The starting design was a nanobody modelled against 3-methyl-2-oxobutanoate hydroxymethyltransferase from Eubacteriales, with its CDR3 loop lying along a strand of the target and its CDR2 against a neighbouring helix. All structures and binding outcomes described here were computational predictions, not measurements. Residues are numbered sequentially along each chain, without an antibody numbering scheme.

Target sequence, possibly a single domain of the enzyme: MKQTVATLRKMKEEGKKISQLTCYDYTTARLMDEAGIDMILVGDSLGMTMQGYNDTLPVTLDEMIVYGRSVARACQNTFVVIDMPFMSYQISPAQALESAGRIMKEAPGAGAVKLEGGALMAPQIKAITDAGIPVVAHIGMTPQSVNAFGGFKVQGKGEVNAERVLQDALAVQEAGAFAVTLECVPPKLAAL

Starting nanobody: QVQLVESGGGSVQAGGSLRLSCAASGRTSSLFLLAWFRQAPGKERENVAVILASGSATYYAESVKGRFTISRDNAKNTVYLQMNSLKPEDTAVYYCAAEDLEDTPLLIFNAYNYWGQGTQVTVSS

A model of the two together, with the target as the first chain:
């Protein structure tokens, strides 16, 4: 079944689990699509995983489009979300809309874009969603673990931090995002 | 897996109060968000209030701020909605909902994993 924002919402309301995986290439994406994976994220993590950078900051919009197009082409049913790379949206709502528009036009078949930020990025999210482009927002949520954000701050550990994360989620919802990814650091033996 | 059962609905005069309860059973340890929604006749279902499962943070729709309070009793696995200063516009079926984060880090807004059957609240003028 072809996945859309509407079908994913219905699955959630019906208590069905939504499967999601990361993917960067045509061949793997086709296997995931045939296996019935509901969502694929083409993450800017490809900078580390595929390109060998130490972080994601060098990844360009052109590169995200190349990888995203290949993944979107492979998927008949799977909902494809393409990450907006660092500095492709932070300058202004107009920049964000232009970058998101490029992604949707140049990676046909993509379902949504994803960007990082909570309330601070709400104007960018609104500009994109007002143009009819679905958005997934990415915010920090770490109920058990340490997460470096803007330094070495741990998300969601205290009442103030938890309230801030909830407020960010609600701000991005108000801006029109249909979903939010909560950053959870998987428990590692070293992190305990 | 998780079952939600609402109670406490009924009829009240404008200006009155009601307290709704939502009892959660099953694998409740994995719940992340708990919420109250309402649906008036001929209208779309709307979020009323949200609480983190930890109890540490809450959200209220603008139309109910200052009048409604969401709270949780962890020992009883129960979420409450205290509704004060009720208005005829608050008439609706009220639903308890919960989001389980264990299987996915993704929250889809206005779409929760688990829903109760609903309880009617009627506010007469």
């Amino acid at each position: 079944m072809k996945q859309t924002v509407a079908t994913l919402r219905k699955m959630k309301e019906e208590g069905k689990k939504i499967s999601q995986l990361t993917c960067y290439d045509y061949t793997t994406a086709r296997l995931m699509d045939e296996a019935g994976i509901d969502m694929i994220l083409v993450g800017d993590s490809l900078g580390m995983t595929m390109q060998g950078y130490n972080d994601t900051l060098p990844v360009t919009l052109d590169e995200m489009i190349v990888y995203g197009r290949s993944v979107a082409r492979a998927c008949q049913n799977t909902f494809v979300v393409i990450d907006m790379p660092f500095m492709s949206y932070q300058i202004s709502p107009a920049q964000a809309l232009e970058s998101a528009g490029r992604i949707m036009k140049e990676a046909p078949g993509a379902g949504a874009v994803k960007l990082e930020g909570g309330a601070l990025m709400a104007p960018q999210i609104k500009a994109i969603t007002d143009a009819g482009i679905p958005v997934v927002a990415h915010i920090g949520m770490t109920p058990q673990s340490v997460n470096a954000f803007g330094g070495f701050k741990v998300q969601g550990k205290g009442e103030v931090n938890a309230e801030r994360v909830l407020q960010d989620a609600l701000a991005v919802q108000e801006a029109g995002a249909f979903a939010v990814t909560l950053e959870c650091v998987p428990p590692k033996l070293a992190a305990l | 897996q998780v079952q939600l059962v609402e109670s406490g609905g009924g009829s009240v005069q404008a200006g009155g109060s009601l307290r709704l309860s939502c009892a959660a059973s099953g694998r409740t340890s994995s719940l992340f968000l708990l919420a109250w929604f309402r649906q008036a006749p001929g209208k779309e279902r709307e979020n009323v209030a949200v609480i983190l499962a930890s109890g540490s943070a809450t959200y209220y729709a603008e139309s109910v701020k200052g009048r409604f309070t969401i709270s949780r009793d962890n020992a009883k696995n129960t979420v409450y909605l205290q509704m004060n200063s009720l208005k005829p516009e608050d008439t609706a079926v009220y639903y308890c909902a919960a989001e389980d984060l264990e299987d996915t880090p993704l929250l889809i807004f206005n779409a929760y994993n688990y829903w109760g059957q609903g309880t009617q609240v009627t506010v007469s003028s």

In CDR3, binder P105, L107 and F109 formed backbone hydrogen bonds with target L182, V180 and F178, respectively. Binder R45, E99 and D103 made salt bridges with target E13, K12 and K17, while CDR2 touched target A162, E163 and L170. Each variant was built on, and compared with, the best design so far, called the parent.

The first variant combined F32→L, P105→S and N113→S. In CDR1, F32 had rested against target M141 and L182; in CDR3, P105 had bonded to the target strand and N113 had grazed target K12, E13 and G15. The variant was predicted to associate more readily and became the parent. The pose shifted, bringing L32 onto target L166 and binder V50 onto target L170, while S105 kept the backbone bond. The new seating may have explained the gain, but no single mutation could be credited.

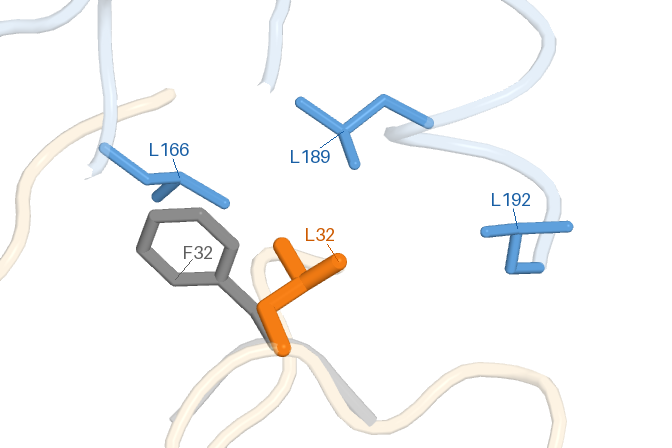
F32→L near target L166, L189 and L192, with the old binder laid onto the new pose, the old side chain gray, the new one orange and target residues blue. Each close-up shows one of several predicted models, with close polar atoms joined by dashes; the description keeps to bonds found in a majority of the models.

Next came R27→H, L107→D and F109→L. R27 in CDR1 had no lasting contact, L107 lay on target V180, and F109 reached target A169, V172, Q173 and A177 through V180. The computed result was a large loss in affinity, and the binder could not be placed reliably. A carboxylate beside nonpolar V180 was a plausible cause, since burying a charge is costly.

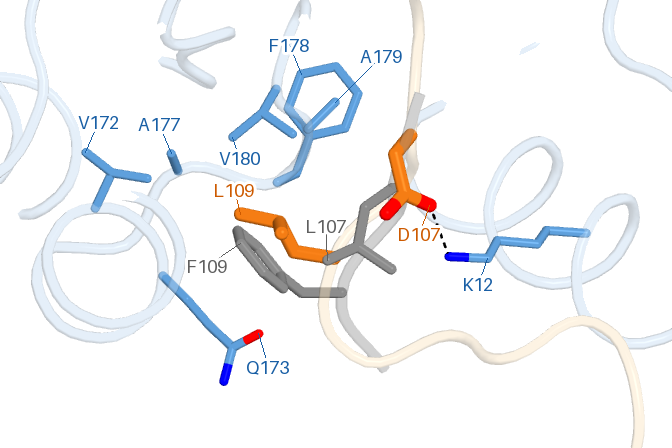
F109→L and L107→D with target K12, V172, Q173 and A177 through V180.

F109→L was then made alone, replacing the ring that lay between the target's helix and strand. Relative to the parent, it made the predicted interaction weaker. Leucine kept the backbone bonds to target R9 and F178 but no longer reached A169 or V172, suggesting that it filled the site less completely. The triple mutant's larger loss had therefore probably involved its other mutations.

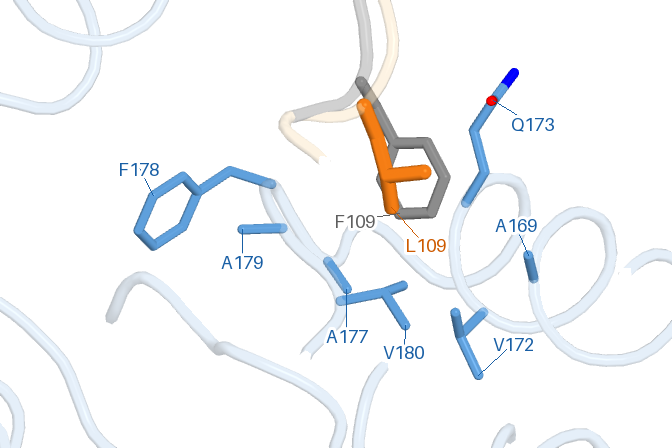
F109→L among target A169, V172, Q173 and A177 through V180.

A57→S added a hydroxyl to a CDR2 residue that only brushed target Q167 and L170. Predicted affinity turned out much lower, with no dependable model of the complex. The parent's contacts did not explain so large an effect.

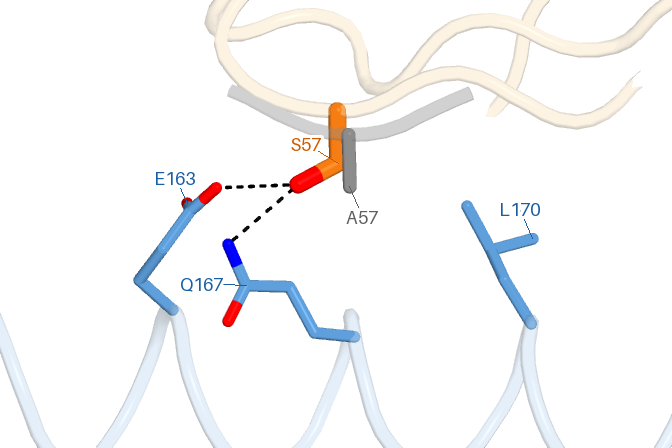
A57→S beside target E163, Q167 and L170.

L52→S and Y59→L reduced two CDR2 side chains, of which L52 had covered target L166, Q167 and L170, and Y59 had lain against target Q173 and E174. This variant was expected to associate more readily, and both mutations were carried forward. S52 still touched target L166, and L59 kept the tyrosine's partners. Binder A57 settled against target Q167 and binder L106 against target M39, although some hydrogen bonds were lost. Smaller side chains may have let the loop fit the helix better.

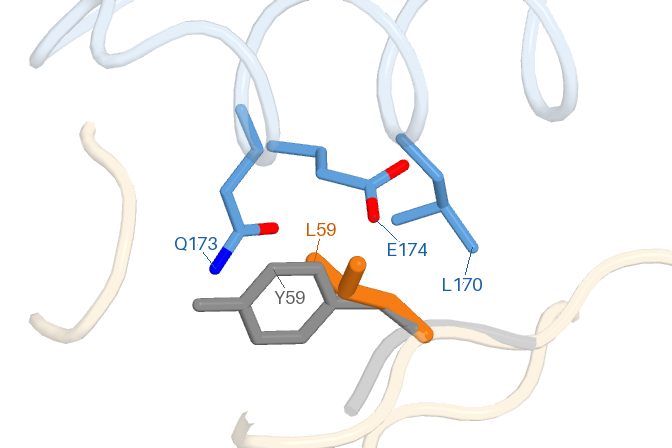
Y59→L with target L170, Q173 and E174.

Another variant carried S30→Y and L33→G in CDR1 and L101→I in CDR3. S30 had been at the fringe of target A190, L33 had skimmed target L166 and L170, and L101 had rested on A190. The prediction was a steep loss in affinity, with no settled binding mode. Glycine may have loosened CDR1, or the added bulk and branching may have fitted poorly; the effects could not be separated.

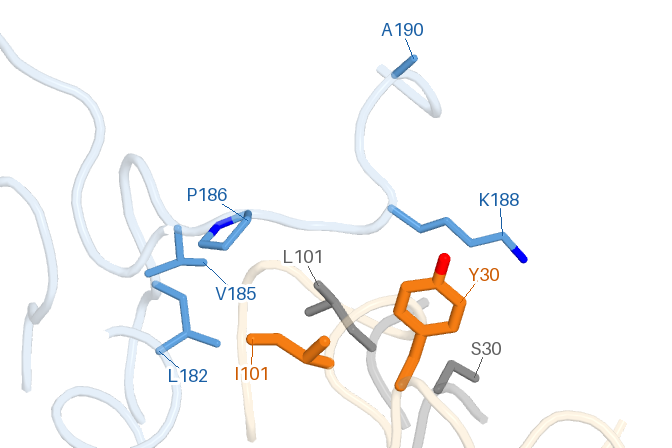
L101→I and S30→Y near target L182, V185, P186, K188 and A190.

A57→S and F109→L were then revisited together with E99→D. In this parent, A57 touched target Q167, E99 paired with target K12, and F109 still reached target A169 and V172. The combination made the modelled interaction stronger and became the parent. S57 hydrogen-bonded to target E163 through both side chain and backbone, and binder S52 and S54 also bonded to that glutamate. D99 kept the salt bridge, while L109 again fell short of target A169 and V172.

Two mutations that had each lowered predicted affinity were thus retained in a different background. The serines converging on E163 may have outweighed the lost packing, perhaps helped by the earlier L52→S, though the shorter acid at 99 could also have contributed.

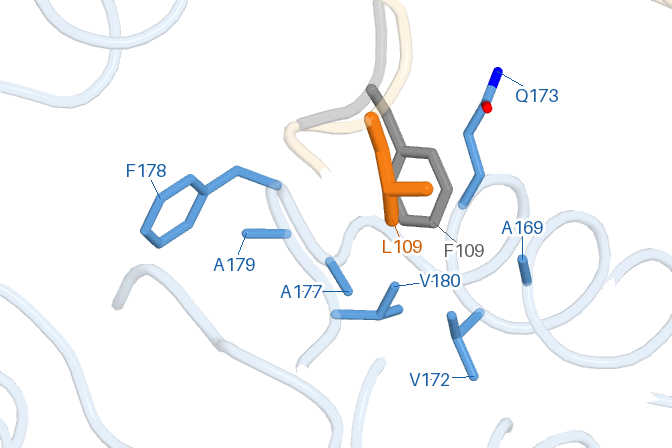
F109→L with target A169, V172, Q173 and A177 through V180.

L59→G removed a side chain that spanned target L170, Q173 and E174. Computed affinity fell sharply. Glycine made only a glancing contact with L170, binder S52 and the S57 backbone lost their bonds to target E163, and binder K65 lost its salt bridge with target E174. The leucine had apparently both covered the helix and steadied the polar groups around it.

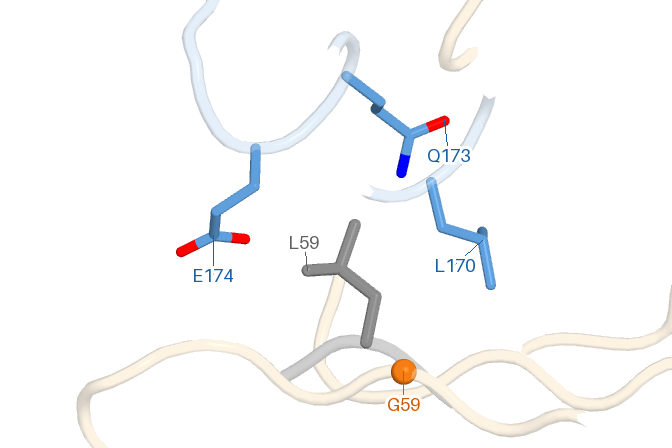
L59→G beside target L170, Q173 and E174.

L101→V shortened a CDR3 residue that by then only just reached target L166. The variant was predicted to associate more readily and replaced the parent. Valine made an equally marginal contact with target L182, so direct contacts did not account for the gain. Its branched side chain may have favored the loop's bound shape.

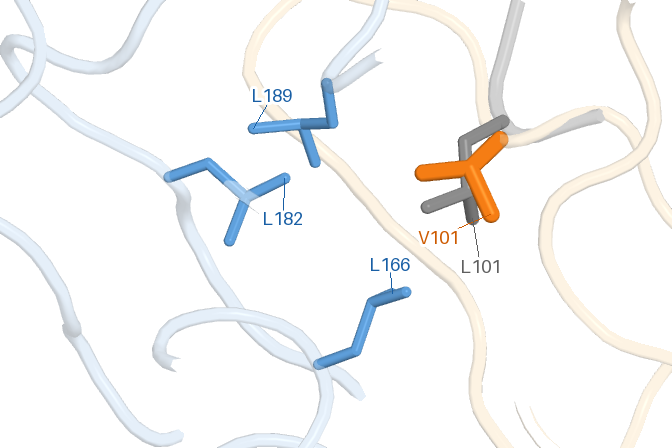
L101→V near target L166, L182 and L189.

I108→P altered a CDR3 residue nestled against target R9, K12 and I18. The model indicated a large loss in affinity. Proline kept those neighbours and even added a backbone hydrogen bond to K12, but binder A111 and W115 lost contact with target K12 and E13, respectively. Its ring may have constrained the backbone between the two residues that paired with the target strand.

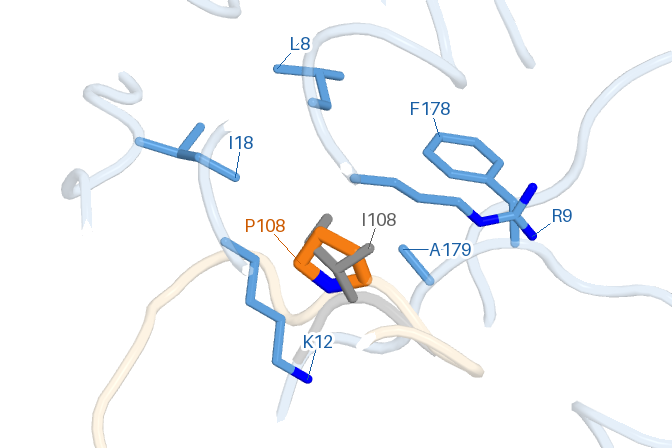
I108→P with target L8, R9, K12, I18, F178 and A179.

D99→T replaced the acid paired with target K12. Relative to the parent, it made the predicted interaction much weaker. Threonine offered the lysine only a hydrogen bond, and binder W115 lost its contact with target E13. Since both glutamate and aspartate had formed the salt bridge, negative charge appeared to be what this position needed.

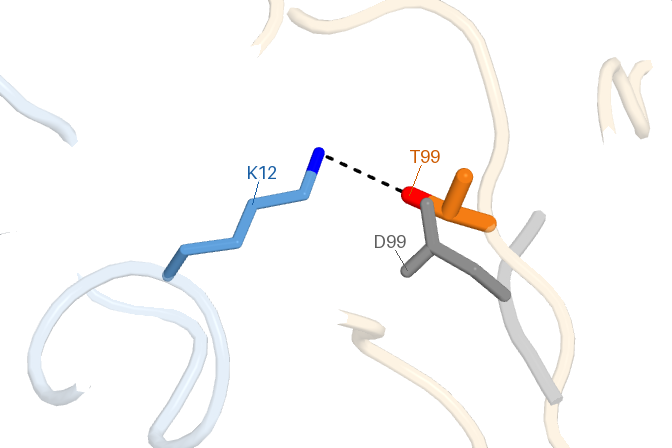
D99→T and target K12.

L32→I, S52→R and T58→I were introduced together. L32 had lain against target L189, S52 had bonded to target E163, and T58 in CDR2 had scarcely met target L170. Modelled affinity came out far lower. I32 touched target L166 instead, and I58 found no stable partner. R52 formed a salt bridge with target E163, but binder S54 and the S57 backbone lost their bonds to it. The arginine may have disrupted the serine network at a cost that its charge could not repay.

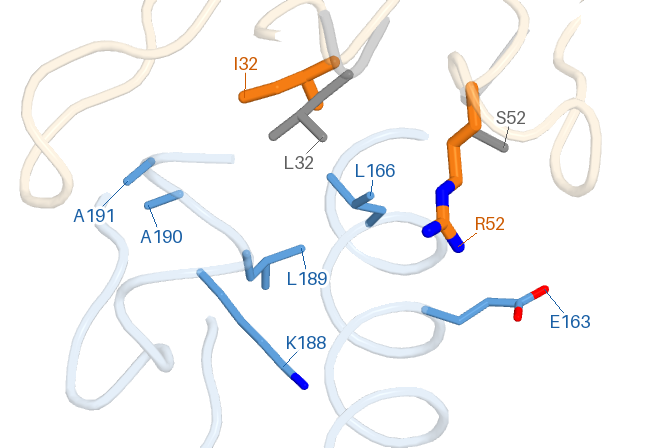
L32→I and S52→R with target E163, L166 and K188 through A191.

A further variant combined S52→M, S54→N and S113→H. The two CDR2 serines had bonded to target E163, while S113 sat at the margin of target K12 and E13. It was predicted to associate less readily than the parent. M52 spread across target E163, L166, Q167 and L170, yet N54 hardly reached E163 and binder S57 switched its bonding to Q167. H113 remained peripheral. Broader packing seemed a poor exchange for hydrogen bonds to the glutamate.

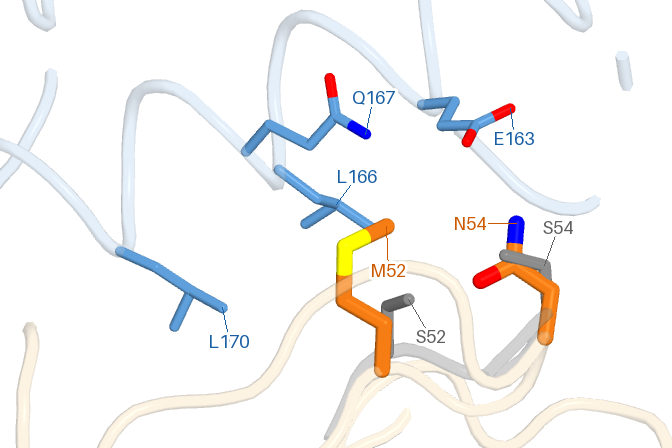
S52→M and S54→N with target E163, L166, Q167 and L170.

S52→K and Y112→K placed lysines where the parent had bonded to target E163 and, from CDR3, lightly touched target E13. The computed outcome was a major loss in affinity, and the orientation of the binder became uncertain. Nearby acids were apparently not enough to make the lysines favorable. The result fitted a preference for a small residue at 52, though losing the tyrosine could also have unsettled CDR3.

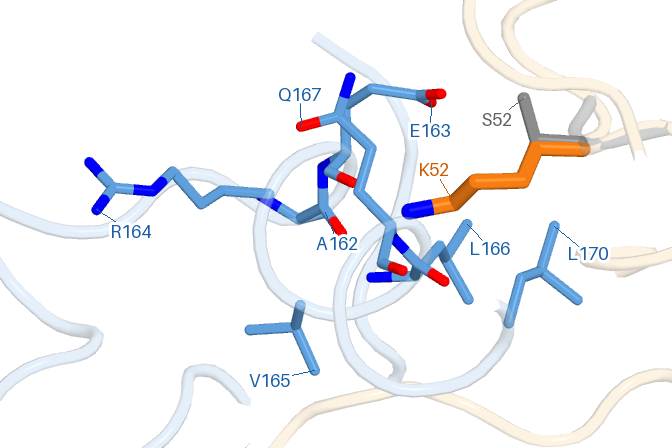
S52→K near target A162 through Q167 and L170, with the variant laid onto the parent's pose.

L106→I, L107→I and A111→G all lay in CDR3. L106 had contacted target I18 and M39, L107 had packed and bonded with target V180, and A111 had rested against target R9 and K12. Together they weakened the predicted interaction greatly, leaving no trustworthy placement. Branching closer to the backbone may have spoiled the fit along the strand, while glycine removed a methyl group and added flexibility.

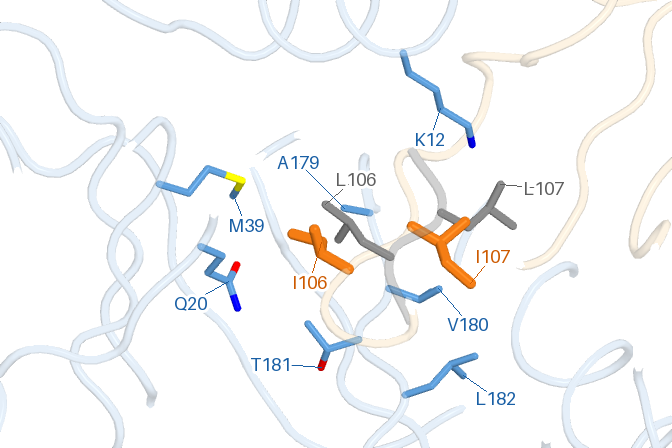
L106→I and L107→I with target K12, Q20, M39 and A179 through L182.

L109→K put a charge in place of the leucine lying against target Q173 and A177 through V180. Predicted affinity turned out much lower. Lysine preserved the backbone bonds and added a hydrogen bond to the backbone of target Q173, but lost contact with target A177, A179 and V180. Binder K65 also lost its salt bridge with target E174. The largely nonpolar site seemed to suit phenylalanine or leucine far better than a charged side chain.

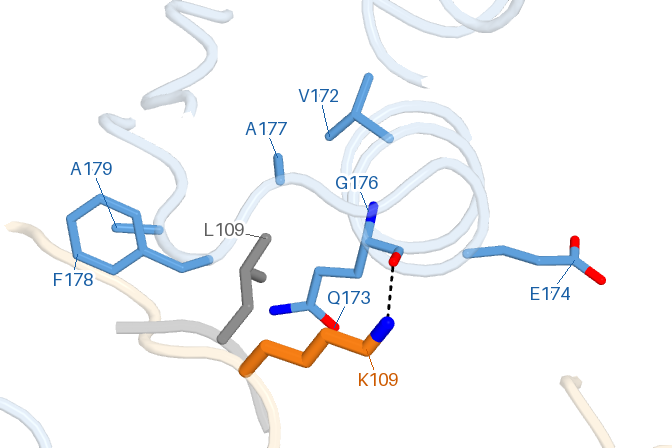
L109→K with target V172 through E174 and G176 through A179.

The best design overall was the L101→V variant, which also carried F32→L, L52→S, A57→S, Y59→L, E99→D, P105→S, F109→L and N113→S. It was predicted to bind far better than the starting nanobody, and its interface was modelled with confidence.

Final nanobody: QVQLVESGGGSVQAGGSLRLSCAASGRTSSLLLLAWFRQAPGKERENVAVISASGSSTLYAESVKGRFTISRDNAKNTVYLQMNSLKPEDTAVYYCAADDVEDTSLLILNAYSYWGQGTQVTVSS

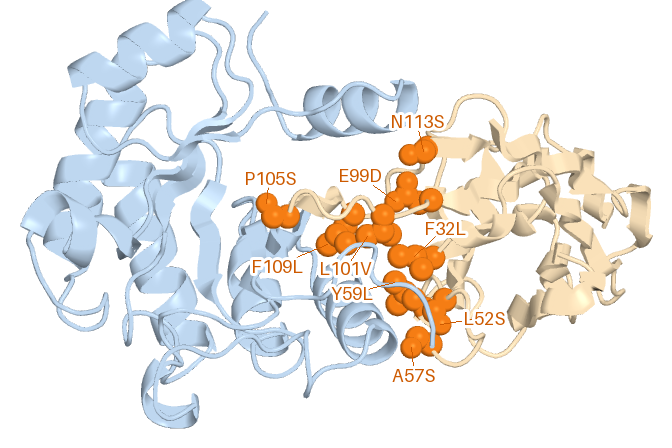
The whole final complex, with the target pale blue, the binder pale orange and side chains that differ from the start as orange spheres.

For this target, the predictions favored a CDR3 whose backbone paired with target V180 and F178 through binder positions 107 and 109, with nonpolar side chains from 106 to 109 and an acid at 99 facing target K12. Valine was preferred to leucine at 101. Along the target's helix, they favored small hydrogen-bonding residues around E163, supplied in the final design by binder S52, S54, S56 and S57, and a substantial side chain such as leucine at 59 against Q173 and E174. Binder R45 and K65 added salt bridges to target E13 and E174.

The predictions disfavored glycine at 59, proline at 108, lysine at 109 and loss of the charge at 99. Long side chains at 52 and aspartate at 107 also fared poorly, though only in combinations. Serine at 57 and leucine at 109 depended on their background, and were favored only together, with aspartate at 99 and after CDR2 had been reshaped.